A nanobody against a bacterial nucleic acid-binding protein

The surface this nanobody covers is a patch of helices and adjoining loops on a bacterial nucleic acid-binding protein, where charged side chains lie among histidines and nonpolar residues. The structures and outcomes described here all come from computation, and none is measured in an experiment.

The target sequence, which may be a single domain of the protein: MRIIVSDSSCLIDLHKARLHLDVLTLPFTFVVPQPLYDRELLSIPPREREMMVARGMQVQRLTGEETQRAQDYANRFLPLAVYDCFALVLAEVNDNSMLLTGDGNLRKVAEGHDVETHGVLWAVDQMEAHTEISVRVLLDALQLYEKDPMVWLPAAELRRRIKALERRLYD

The starting nanobody: EVKLVESGGGLVQPGGSLRLSCAASGSISSLYFMGWYRQTPGKQRDLVADILSNGITFYGDSVKGRFTISRDNTKNTVYLQMNSLKPEDTAVYYCYGIDIVSNEYWGQGTQVTVSS

Residues are numbered sequentially along each chain, without an antibody numbering scheme. Each variant is built on the best design so far, called the baseline, and compared with it. The first baseline is the starting nanobody, which has no reliable placement on the target.

Variant 1 changes I to L at position 56 in CDR2 and S to P at position 102 in CDR3. Neither original residue has contacts that can be trusted. The pair is predicted to diminish binding and is dropped. The variant's placement is also uncertain, so the contacts offer no explanation.

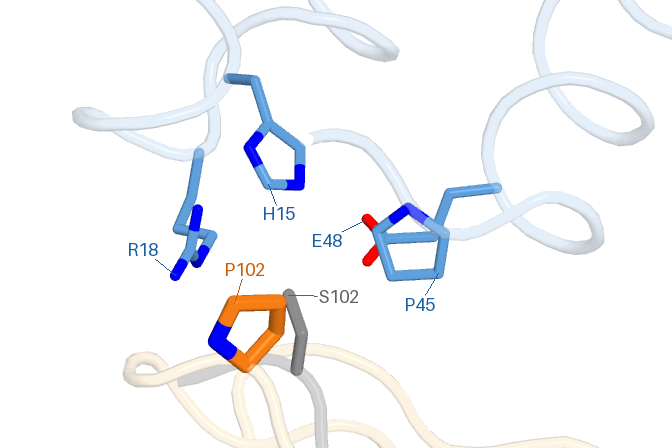
S to P at position 102, with the old side chain in gray, the new one in orange and target H15, R18, P45 and E48 in blue. Only one of the repeated predictions is pictured each time, with dashes for its possible hydrogen bonds; some don't hold up in repeat predictions, and the text doesn't count them.

Variant 2 changes F to E at position 33 in CDR1 and I to A at position 56, again with no dependable partners for the old residues. It is predicted to bind more weakly, and the starting design stays. The complex remains too ill-defined to suggest a cause.

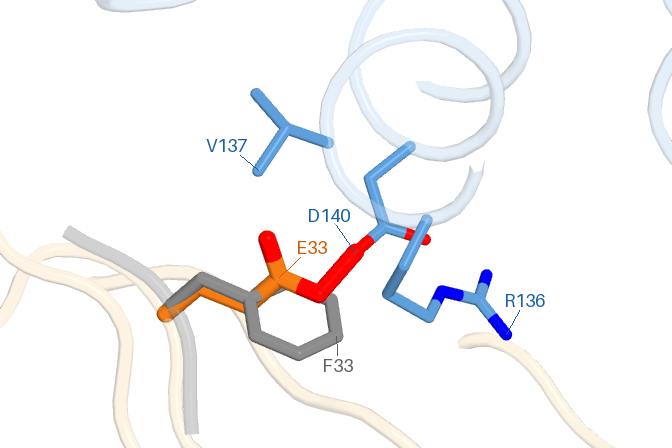
F to E at position 33 with target R136, V137 and D140, the old binder overlaid on the new pose.

Variant 3 pairs F to E at position 33 with L to T at position 52 in CDR2. What the old residues touch is still unknown. The result is a predicted gain, and both substitutions enter the baseline. The nanobody now has a credible placement, with its E33 grazing target L21 and M51 and its T52 grazing target L21, D22 and R55. Polar side chains may suit this partly charged patch better than large hydrophobic ones, but neither substitution is tested alone.

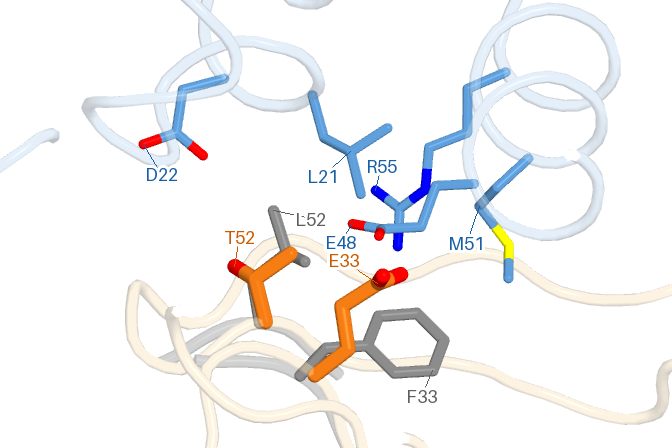
F to E at position 33 and L to T at position 52, with target L21, D22, E48, M51 and R55.

Variant 4 changes I to R at position 100 in CDR3, where the isoleucine makes a backbone hydrogen bond to target R18. The substitution is predicted to boost binding and is kept. The arginine preserves that bond and also lies against target R18. Since both residues are positive, the benefit probably comes from the reach and packing of the longer side chain.

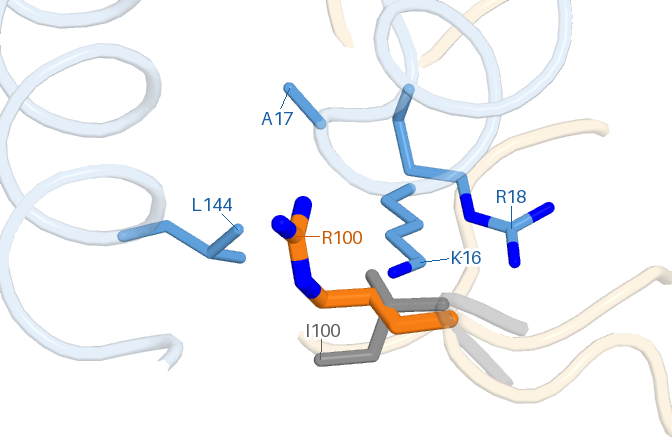
I to R at position 100, with target K16, A17, R18 and L144.

Variant 5 changes N to G at position 54 in CDR2. The asparagine hydrogen-bonds to target D22 and rests against target V137. This variant is predicted to bind more tightly and becomes the baseline. The glycine only skims target D22, E132, I133, S134 and V137, but contacts shift elsewhere. Binder T52 now hydrogen-bonds to target D22, and binder E33 forms a salt bridge with target R18 and presses on target M51. Binder Y32 gives up its hydrogen bond to the backbone of target R18 and its packing against target H20 and L21. A smaller residue at 54 may let the nanobody settle where other side chains pair up better.

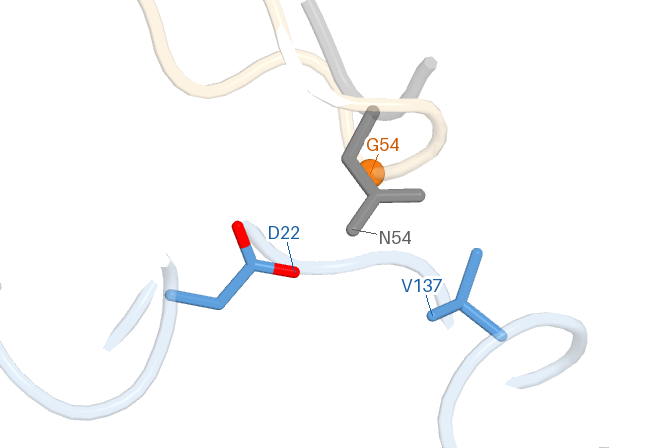
N to G at position 54, with target D22 and V137.

Variant 6 makes two CDR3 substitutions, Y to L at position 96 and S to D at position 102. The tyrosine just brushes target M51, while the serine hydrogen-bonds to target H15, R18 and E48 and sits against P45. The outcome is a large predicted loss, and neither is kept. No reliable placement remains. An aspartate cannot donate a hydrogen bond as serine does and may be repelled by target E48, though the change at 96 could also contribute.

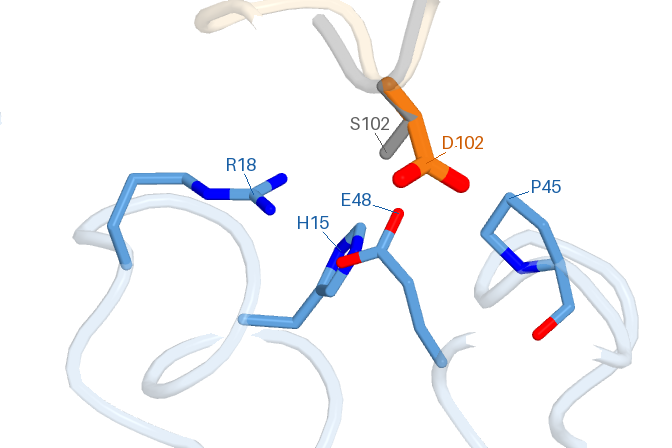
S to D at position 102, overlaid on the earlier design's pose, with target H15, R18, P45 and E48.

Variant 7 changes I to K at position 56, where the isoleucine is in close contact with target D22, T25 and I133. This is predicted to diminish binding sharply, so the isoleucine stays. The new complex is too uncertain to read. Although a lysine might in principle pair with target D22, the site seems to need a compact nonpolar side chain more than a complementary charge.

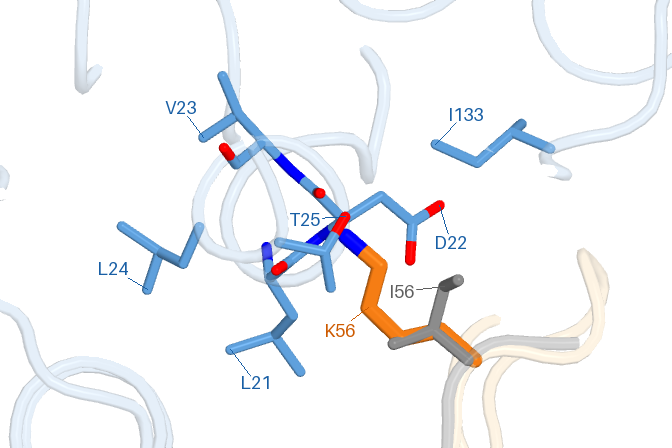
I to K at position 56, overlaid on the earlier design's pose, with target residues including D22, T25 and I133.

Variant 8 changes D to A at position 50 in CDR2. The aspartate forms a salt bridge with target R55. The variant is predicted to bind far more weakly and is set aside. It no longer docks in a dependable way. Alanine offers the arginine no countercharge, which suggests that this salt bridge helps anchor the nanobody.

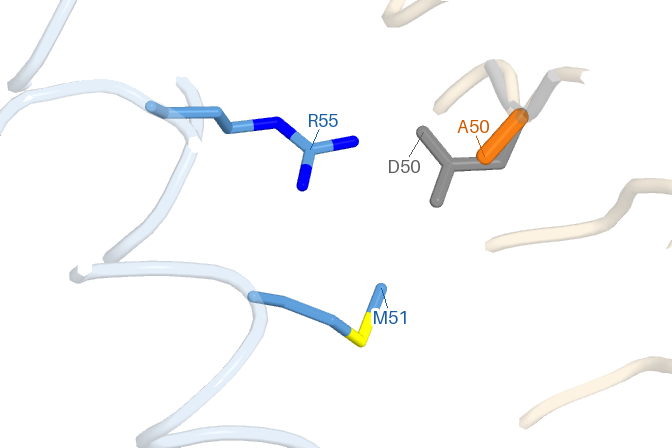
D to A at position 50, overlaid on the earlier design's pose, with target M51 and R55.

Variant 9 changes T to I at position 52 and F to W at position 58, both in CDR2. The threonine lies against target L21 and D22 and hydrogen-bonds to D22, and the phenylalanine covers target A54 and R55. A large predicted loss follows, and the baseline stands. The placement becomes unreliable. Isoleucine lacks the hydroxyl for the bond to target D22, and tryptophan may be too bulky for its site, but these effects cannot be separated.

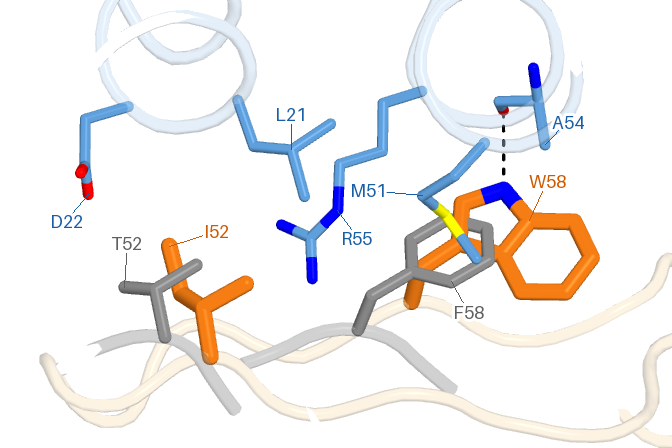
T to I at position 52 and F to W at position 58, with target L21, D22, M51, A54 and R55.

Variant 10 changes S to Y at position 53 in CDR2 and V to A at position 101 in CDR3. The serine scarcely reaches target V137, and the valine has no consistent contact with the target. Together they are predicted to boost binding, and both are carried forward. The tyrosine rests against target V137, while the alanine also lacks a lasting partner. An aromatic ring covering a nonpolar side chain is a plausible reason, although an effect of position 101 on the shape of CDR3 cannot be excluded.

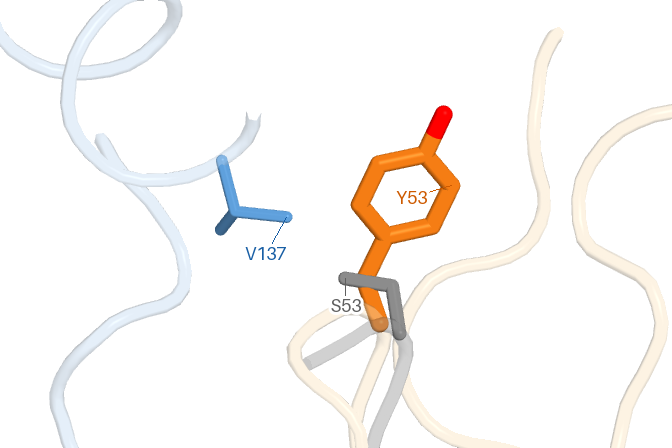
S to Y at position 53, with target V137.

Variant 11 changes S to T at position 102, adding a methyl group to the residue that hydrogen-bonds to target H15, R18 and E48 beside P45. It is predicted to bind much more weakly, and the serine stays. The threonine still meets target P45 but makes none of those hydrogen bonds, and binder R100 loses its backbone bond to target R18. The site appears so tight that the extra methyl pushes the hydroxyl and the nearby backbone out of position.

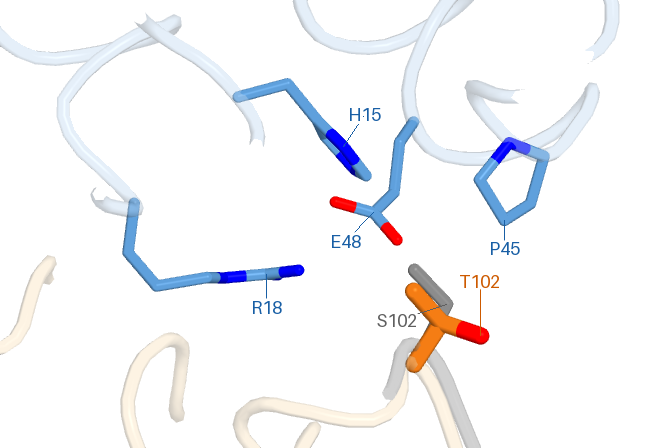
S to T at position 102, with target H15, R18, P45 and E48.

Variant 12 changes G to S at position 54, where the glycine has only glancing contact with target D22, E132, I133, S134 and V137. Predicted binding is essentially unchanged, and the baseline keeps glycine. The serine hydrogen-bonds to target D22 and leans on I133, but binder T52 loses its packing against target D22, and binder I56 loses its packing against target D22 and I133. The gains and losses seem to cancel.

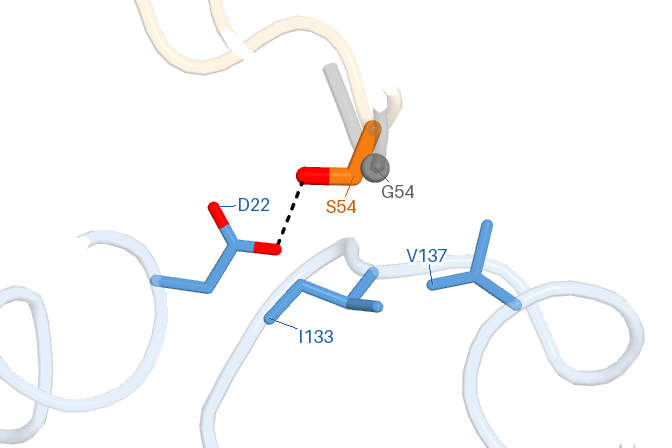
G to S at position 54, with target D22, I133 and V137.

Variant 13 changes Y to L at position 32 in CDR1, where the tyrosine lies against target R18. The predicted loss is large, so the tyrosine is retained. The variant cannot be placed with any certainty. A flat aromatic ring is a good partner for arginine's charged group, and leucine probably cannot stand in for it.

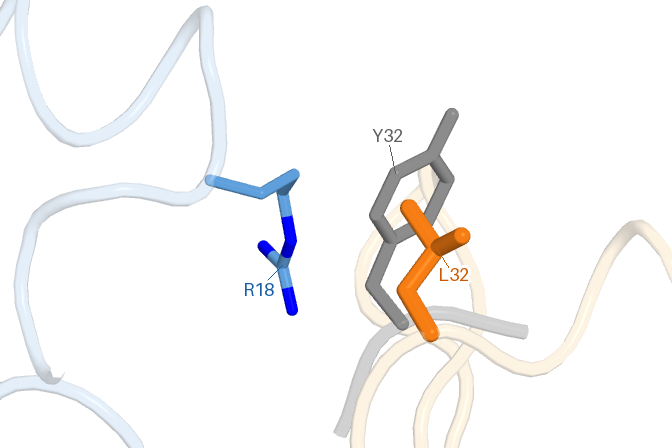
Y to L at position 32, with target R18.

Variant 14 changes S to E at position 102, replacing the hydroxyl that bonds to target H15, R18 and E48. The substitution is predicted to diminish binding greatly and is discarded. No trustworthy complex emerges. Glutamate is likely too long for the space and would bring a negative charge close to target E48.

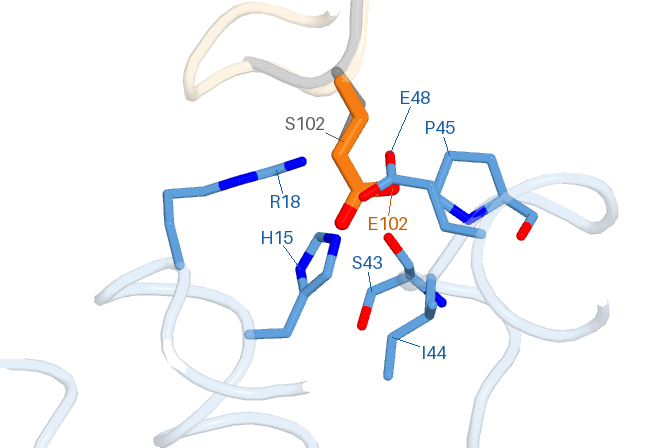
S to E at position 102, overlaid on the earlier design's pose, with target residues including H15, R18, P45 and E48.

Variant 15 changes Y to S at position 53 and R to W at position 100. In the baseline, the tyrosine covers target V137, and the arginine makes its backbone bond to target R18 and now rests on target L144. The variant is predicted to bind far more weakly and is not kept. The serine hardly reaches target V137, while the tryptophan keeps the backbone bond and spreads over target A17, R18 and L144. Binder Y32 gains hydrogen bonds to target H20 and E48 and packs against H20. Binder E33 escapes the like charge of target E48 but loses its salt bridge with target R18, and binder T52 loses its packing against target L21. The new contacts apparently fail to make up for the lost ones, and either substitution may be responsible.

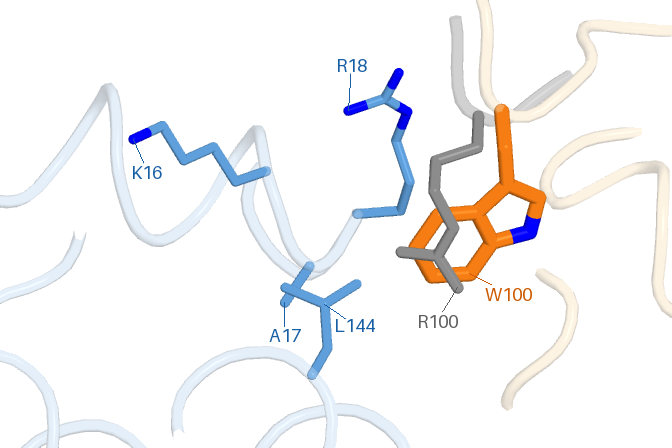
R to W at position 100, with target K16, A17, R18 and L144.

Variant 16 changes S to R at position 102, where the serine sits among target H15, R18, P45 and E48. This gives a large predicted loss, leaving the baseline as it is. The nanobody has no settled position on the target. Arginine probably overfills the site and clashes in charge with target R18, outweighing any attraction to target E48.

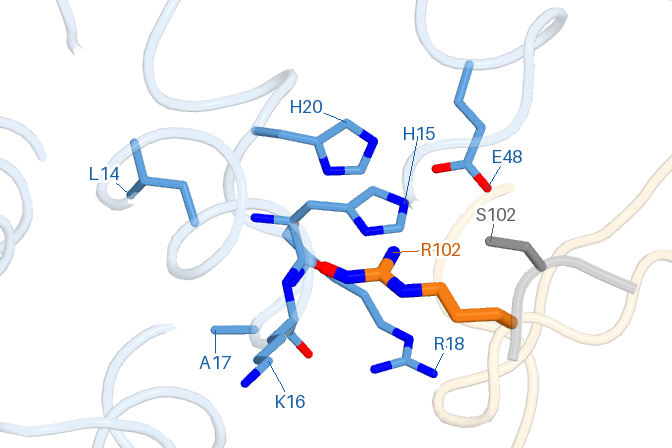
S to R at position 102, with target residues including H15, R18, H20 and E48.

Variant 17 changes S to Q at position 102 and E to W at position 104, both in CDR3. The serine hydrogen-bonds to target H15, R18 and E48, and the glutamate forms a salt bridge with target R47. The pair is predicted to diminish binding severely and is dropped. The placement is again unreliable. Glutamine can hydrogen-bond but may be too large, and tryptophan cannot keep the salt bridge, so both may contribute.

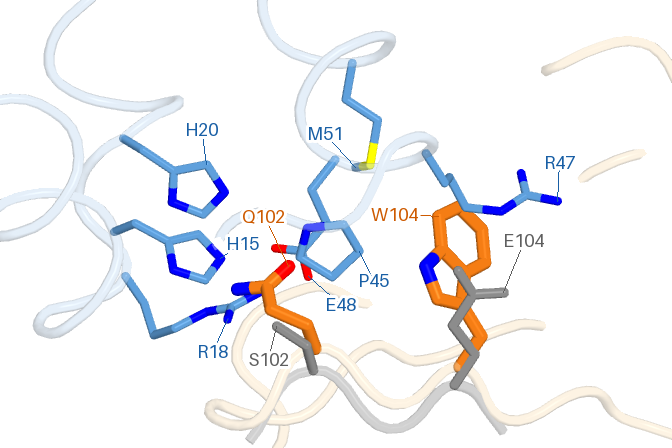
S to Q at position 102 and E to W at position 104, overlaid on the earlier design's pose, with target residues including H15, R18, R47 and E48.

The best design overall is variant 10. It carries F to E at position 33, L to T at 52, S to Y at 53, N to G at 54, I to R at 100 and V to A at 101. It is predicted to bind far more tightly than the starting nanobody, with a confidently modelled interface.

Its sequence: EVKLVESGGGLVQPGGSLRLSCAASGSISSLYEMGWYRQTPGKQRDLVADITYGGITFYGDSVKGRFTISRDNTKNTVYLQMNSLKPEDTAVYYCYGIDRASNEYWGQGTQVTVSS

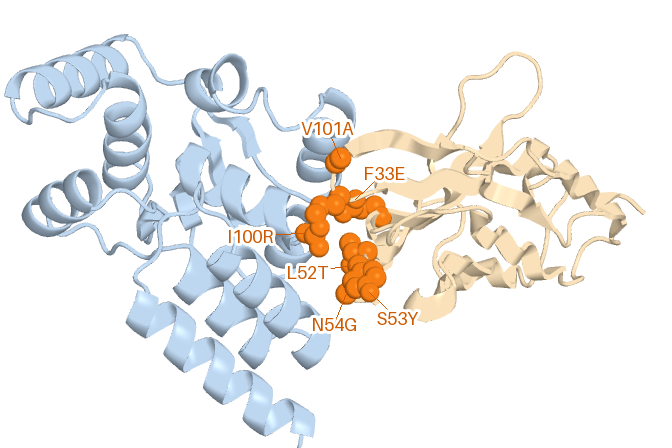
The whole final complex, with the target in pale blue, the binder in pale orange and the side chains that differ from the start as orange spheres.

The predictions favor a binder that meets this target's arginines with both acidic and aromatic side chains. Target R18 pairs with binder E33, despite the nearby target E48, and lies against binder Y32. Target R55 pairs with binder D50 and lies against binder F58. Target R47 pairs with binder E104, while framework W106 packs against it and framework Y37 adds a hydrogen bond. Of these binder residues, Y32 and D50 have the clearest support, since replacing either alone brings a large predicted loss.

In CDR3, the predictions favor serine at 102, whose small hydroxyl side chain fits among target H15, R18 and E48, and arginine at 100, with binder I98 resting against target E48. In CDR2, they favor a hydroxyl at 52 for target D22, a small residue such as glycine or serine at 54, isoleucine at 56 and, less certainly, an aromatic ring at 53 over target V137. They argue against removing the acidic partners of the target's arginines, trading the ring at 32 for leucine, putting lysine at 56, or enlarging position 102 by even a methyl group.